Nanobody substitutions against a DsrH/TusB family sulfur relay protein

The target is a DsrH/TusB family sulfur relay protein from Kangiella.

Target sequence: MKTLYILNNPQLFNQCSSAMNEEDALLLIENAVLLSDQLEPRPNYFVLEEDLIARGLNNNLEWQTKNYEGFVQLTLDCDKSVSWL

Starting nanobody, numbered sequentially along the chain: QVQLQESGGGLVQAGGSLRLSCAASGHDISGYAVGWFRQAPGKEREFVGAINLLIDTTSYADSVKDRFTISRDNAKNTVYLEMNNLKPEDTAVYYCAAGRVLISRERLADSYDYWGQGTQVTVSS

This is the structural model for those sequences.
């Protein structure tokens, strides 16, 4: 089972990551995209491009980005999603 | 550009308390990590503790755990180091440092971009 974790609150990252299994995916949205400057990228970590642009972030650590269409595809590629608020 | 200024250092008796302030100017540090480091004469600079203002977490060196507390006042763009039950071994120049630091590297002085000039803490026996 592959779960997509959708995180919008950076202060909840530690709780979210500890609930994840190795094969799960993480998508950062809203203010959580700020984590892309402080966490090393991983193959299962994604950041919403629209929210990076809205905050003027340059993606200096080269996280994998998704636009809204990519967000939909991530959801379809996973067995379920959990909004970690 | 972020500028950091430590204050609150001084002379205190063993067992006493001090609160250090790290005031930031030039930029809001609310998405930064802020670390406290100290250096005694003839010793290497050592990690004391850090607060990650983005994820709201703290960490401490084992030697100060349970005696020191880091807190923040976002309205004043300031981080505090509350030092309790001070020992002569805590005598050092204390520095605050700030940056967009990888969470895995918050204990490493070289990870921080901005540094204060330091404040002397002296603990008498």

All structures and effects on binding here are computed, not measured, and may be mistaken.

What does G31T do in the binder's CDR1, where the glycine backbone hydrogen-bonds to the target's Q38? Predicted affinity increases, and this design becomes the baseline. T31 keeps the same bond, so the contacts do not explain the gain. Threonine is less flexible than glycine and may steady the loop.

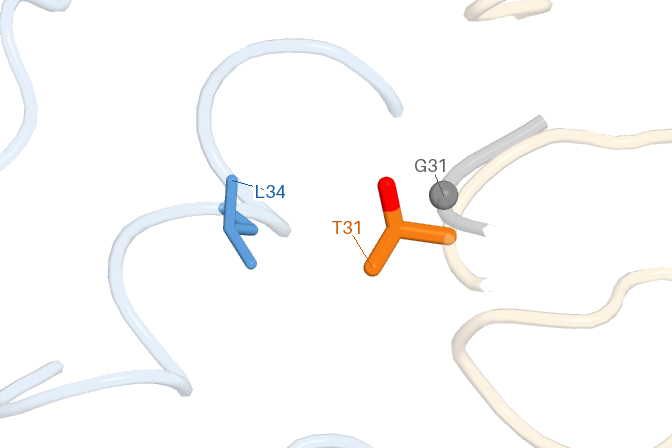
G31T near the target's L34, with the old side chain gray, the new one orange and the target blue. Here and below, any dashes link polar atoms that lie close in one sampled model; a bond that most other predictions lack is treated as absent in the text.

How does I103Q fare in CDR3, where the isoleucine rests against the target's Q38 and L39 and shares a backbone-to-backbone hydrogen bond with Q38? The variant ranks far worse and is dropped. It cannot be placed reliably on the target. Trading a branched hydrocarbon for a flexible amide may unsettle the loop in this particular design, although glutamine could in principle make the same backbone bond.

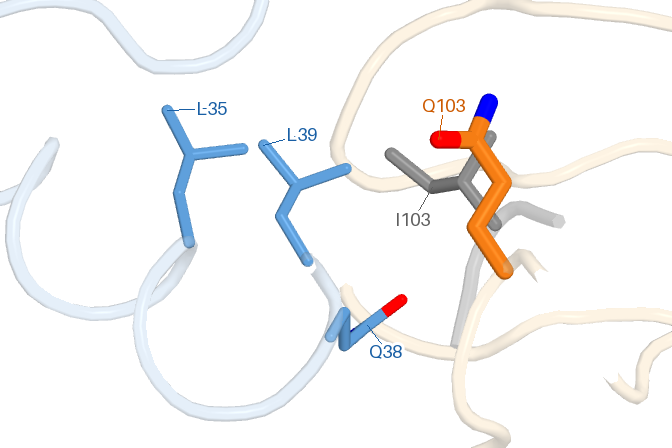
I103Q with the target's L35, Q38 and L39.

What happens with N52D and S104V, when N52 in CDR2 hydrogen-bonds to the target's Q38 and S104 in CDR3 to its E40? Predicted affinity decreases sharply, leaving the baseline unchanged. No dependable binding arrangement emerges. Aspartate lacks asparagine's hydrogen-bond donor and valine lacks serine's hydroxyl, so either substitution could remove a polar anchor.

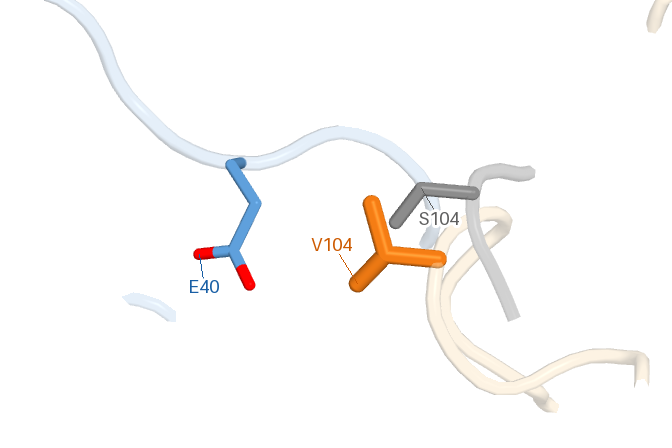
S104V beside the target's E40.

And I55M, T57S and I103P together? In CDR2, I55 grazes the target's P10, Q11, N14 and L35, and T57 grazes N14, while I103 has its contacts with Q38 and L39. This is a much poorer predicted binder, with no clear position on the target, and it is set aside. Proline is a plausible cause, since it restricts the backbone and removes its NH just where the two main chains meet, but the round does not isolate it.

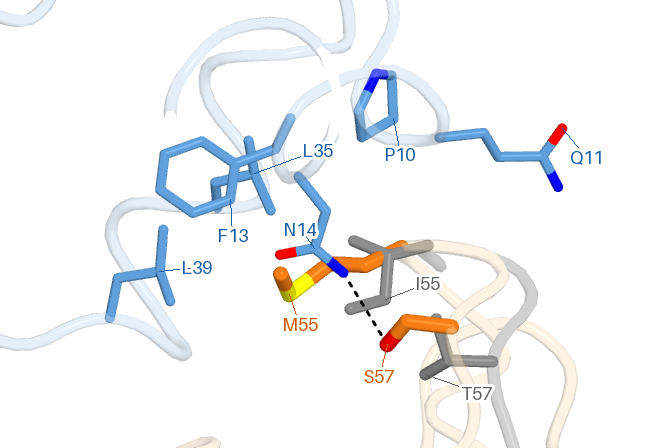
I55M and T57S with the target's P10, Q11, F13, N14, L35 and L39.

What comes of pairing A33S with R100T? A33 in CDR1 has no lasting contact with the target, whereas R100 in CDR3 forms a salt bridge with its D37. The pair outperforms the baseline in silico, and both substitutions are carried forward. S33 lightly brushes Q38, and T100 lies against D37 without the salt bridge. An exposed ion pair can be worth little once the costs of shedding water and immobilizing arginine are paid, which may explain why it can be spared. Either substitution could supply the gain.

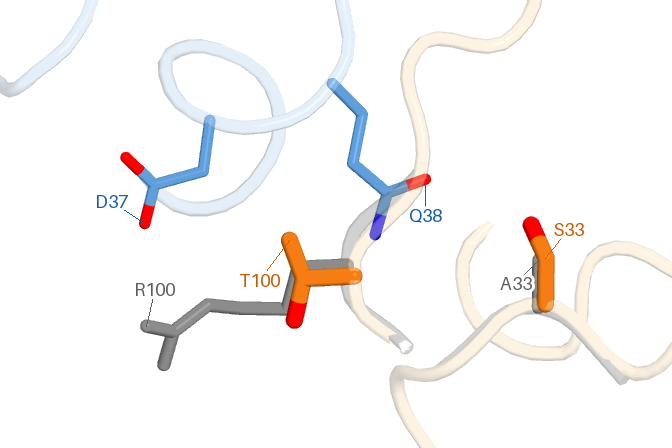
R100T and A33S with the target's D37 and Q38.

What is the effect of N52D with L54E? In CDR2, N52 hydrogen-bonds to the target's Q38, and L54 nestles among P10, L34, L35 and Q38. The variant is predicted to bind far worse and is not kept. Its placement is too uncertain to read contacts from. Two negative charges now face a largely nonpolar patch on an acidic protein, and burying either would probably be costly.

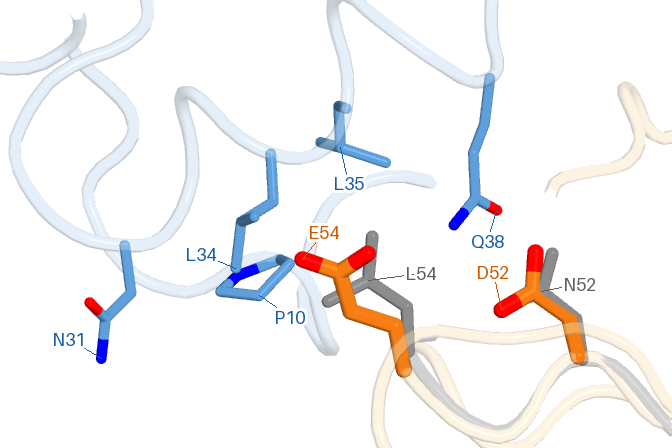
L54E and N52D, overlaid on the earlier design's pose, with the target's P10, N31, L34, L35 and Q38.

How does CDR1 respond to T31D, S33A and V34I? The binder's T31 bonds to the target's Q38 through its backbone, S33 just reaches Q38, and V34 makes no regular contact. The design ranks far worse, so the baseline stands. D31 retains the backbone bond, but neither A33 nor I34 touches the target consistently, and the binder's S104 loses its hydrogen bond to E40. An added negative charge near an acidic surface, or shifted loop packing, might be responsible, though the three effects cannot be separated.

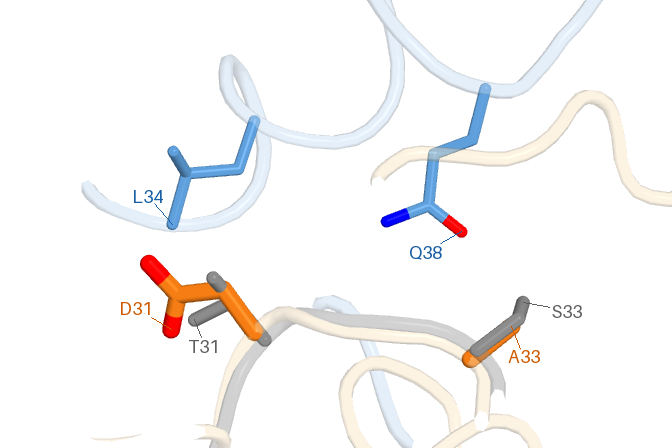
T31D and S33A with the target's L34 and Q38.

What about S33M with L102V, given that S33 skims the target's Q38 and L102 in CDR3 lies along Q38, L39 and E40? This design underperforms in silico and is passed over. M33 finds no stable contact, while V102 touches E40 and L61 but no longer Q38 or L39. The binder's R105 also gains a salt bridge with E40. That ion pair may not make up for the lost packing, although methionine could contribute to the decline too.

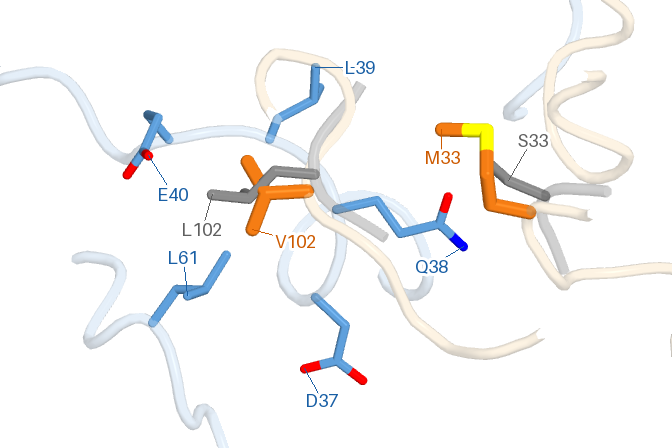
L102V and S33M with the target's D37, Q38, L39, E40 and L61.

Where does L54F lead when combined with L102V? The binder's L54 meets the target's P10, L34, L35 and Q38, and L102 meets Q38, L39 and E40. Predicted affinity decreases steeply, and neither substitution is kept. No trustworthy complex is obtained. Since a design with V102 still docked in the previous round, suspicion falls on phenylalanine, whose rigid ring may fit poorly despite being hydrophobic.

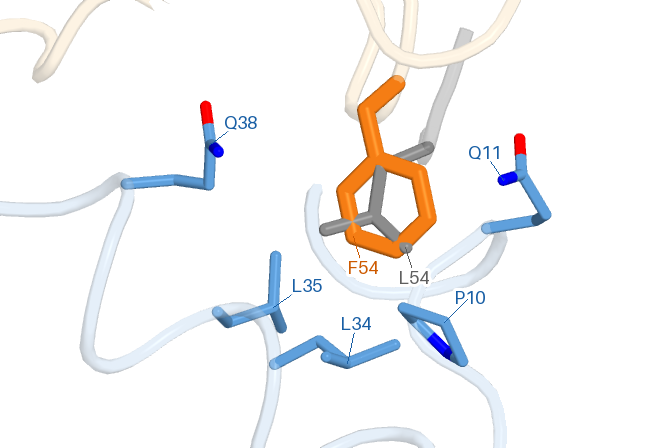
L54F with the target's P10, Q11, L34, L35 and Q38.

What follows from T31Y, N52Q and L102H? All three original residues contact the target's Q38: T31 by a backbone hydrogen bond, N52 by another hydrogen bond, and L102 by packing that extends to L39 and E40. The result is a far poorer predicted binder with no settled orientation, and the baseline stays. Tyrosine adds bulk, glutamine moves the amide one carbon outward, and histidine brings a polar ring. Any of these might disturb the fit around Q38.

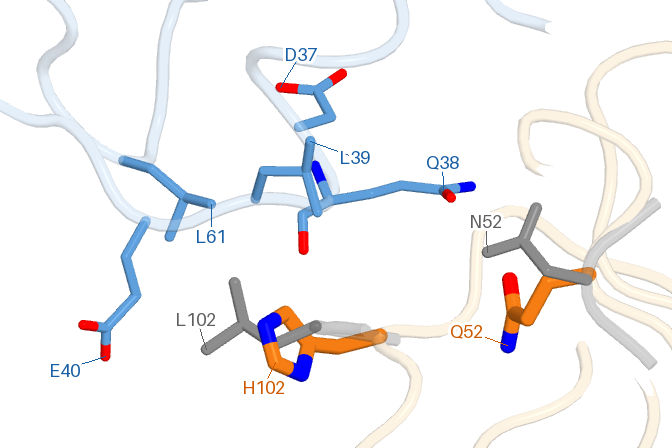
L102H and N52Q with the target's D37, Q38, L39, E40 and L61.

How do I55M, I103Q and E106I work together? In this baseline, I55 sits against the target's P10, I103 has its backbone bond to Q38 and touches Q38 and L39, and E106 in CDR3 has no persistent contact. The combination ranks better, and all three substitutions enter the baseline. M55 reaches F13 and L35, Q103 preserves the isoleucine's contacts, I106 stays clear of the target, and the binder's L54 no longer touches Q38.

Flexible methionine may suit the nonpolar surface at F13 and L35, and removing a glutamate may ease repulsion from the acidic target, but no single substitution can be credited. I103Q alone ranked far worse in an earlier baseline, so its effect appears to depend on the surrounding sequence.

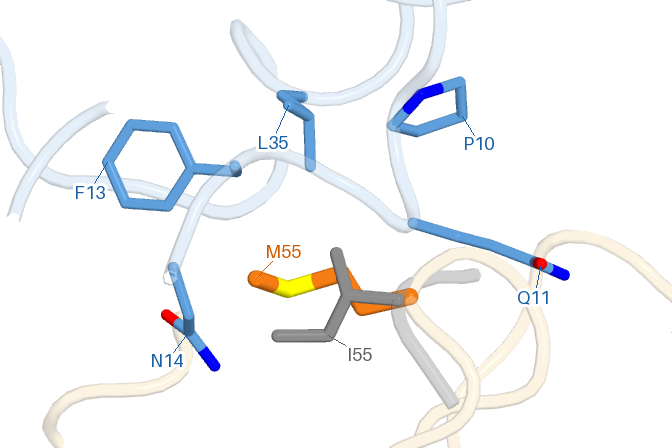
I55M with the target's P10, Q11, F13, N14 and L35.

What does D56N do in CDR2, where the aspartate leans on the target's Q11? Predicted affinity is essentially unchanged, so the baseline keeps D56. N56 touches Q11 in the same way, and the binder's T100 picks up a contact with Q38. The two side chains are similar in shape, which suggests that charge matters little at this position.

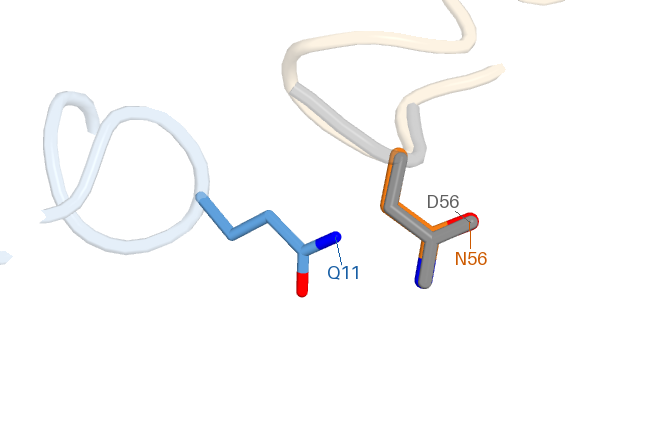
D56N beside the target's Q11.

What happens when M55R accompanies L102H? M55 lies against the target's F13 and L35, and L102 against its L39 and E40. The variant underperforms badly in silico and is discarded. Its binding mode is unresolved. Arginine brings a charge to a nonpolar patch and histidine makes the contact with L39 more polar, so either could weaken the hydrophobic packing.

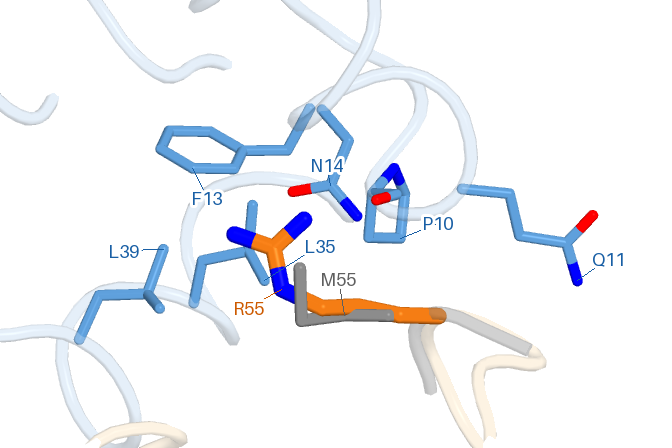
M55R, overlaid on the earlier design's pose, with the target's P10, Q11, F13, N14, L35 and L39.

And L54H with L102M, where L54 now contacts the target's P10, L34 and L35, and L102 its L39 and E40? This pair is predicted to bind much worse, and both leucines stay. The model offers no reliable complex. Methionine is a fairly mild replacement, so the polar histidine ring among three nonpolar residues is the likelier problem, though neither is tested alone.

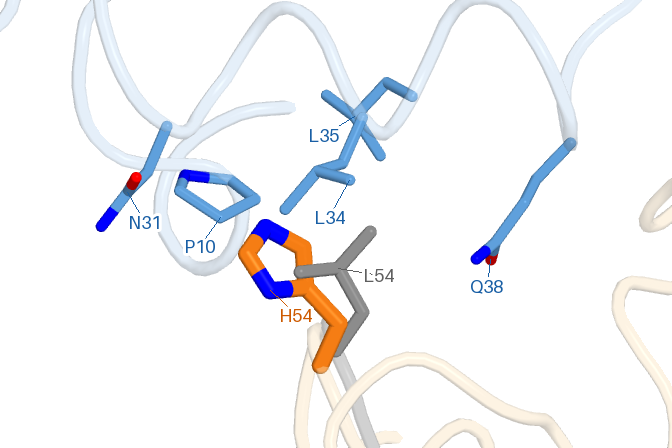
L54H, overlaid on the earlier design's pose, with the target's P10, N31, L34, L35 and Q38.

What does L54E do by itself, replacing the leucine that meets the target's P10, L34 and L35? Predicted affinity decreases greatly, and the baseline is retained. The nanobody no longer docks convincingly, and here one substitution is enough. A carboxylate would probably have to give up its water with no charged partner to compensate. This could also account for the earlier result with N52D and L54E.

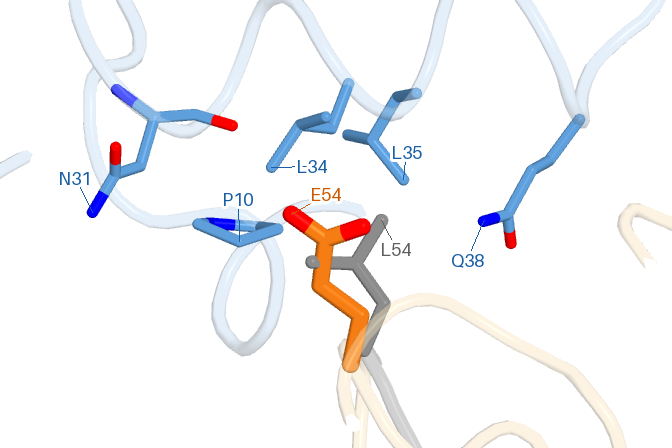
L54E, overlaid on the earlier design's pose, with the target's P10, N31, L34, L35 and Q38.

How does the binder fare with L54F, D56F and L102F? L54 touches the target's P10, L34 and L35, D56 touches Q11, and L102 touches L39 and E40. The variant ranks far worse and is not adopted. Its position on the target remains uncertain. Three large rings may crowd an interface that suits smaller side chains, though the loss cannot be assigned to any one of them.

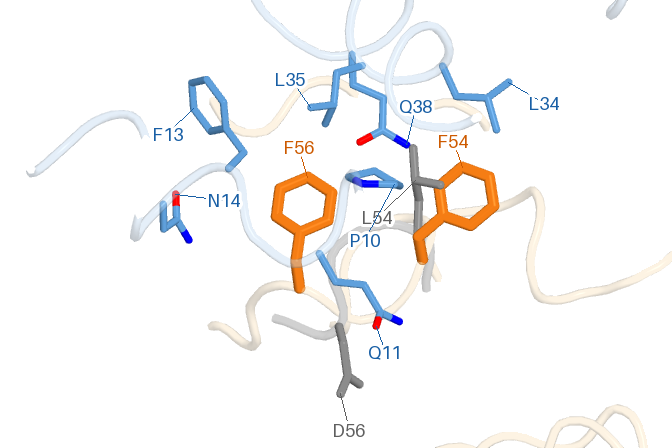
L54F and D56F with the target's P10, Q11, F13, N14, L34, L35 and Q38.

The best design overall carries G31T, A33S, I55M, R100T, I103Q and E106I. It ranks far better than the starting nanobody, and its interface is predicted with confidence.

Final sequence: QVQLQESGGGLVQAGGSLRLSCAASGHDISTYSVGWFRQAPGKEREFVGAINLLMDTTSYADSVKDRFTISRDNAKNTVYLEMNNLKPEDTAVYYCAAGTVLQSRIRLADSYDYWGQGTQVTVSS

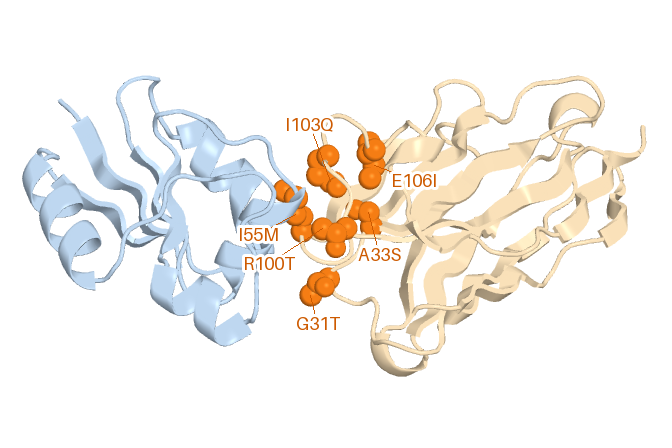
The final complex, with the target pale blue, the binder pale orange and the side chains that differ from the start as orange spheres.

So what does this target want from a binder? The predictions favor aliphatic or flexible nonpolar side chains on its helical patch, with the binder's L54 against P10, L34 and L35, and M55 against F13 and L35. They also favor hydrogen bonds around the target's Q38, made by the binder's N52 and the backbones of T31 and Q103. Along the adjoining target loop, the binder's L102 covers L39 and E40, and the small polar S104 bonds to E40. Position 56 accepts aspartate or asparagine beside Q11, and threonine at 100 serves against D37 without a salt bridge.

The predictions argue most directly against a negative charge at binder position 54. Rings at 54, arginine at 55, proline at 103 and replacements of N52, L102 or S104 appear only in poorer predicted binders, but always alongside other substitutions, so those warnings are less certain. Glutamine at 103 is favored only in the company it has in the final design.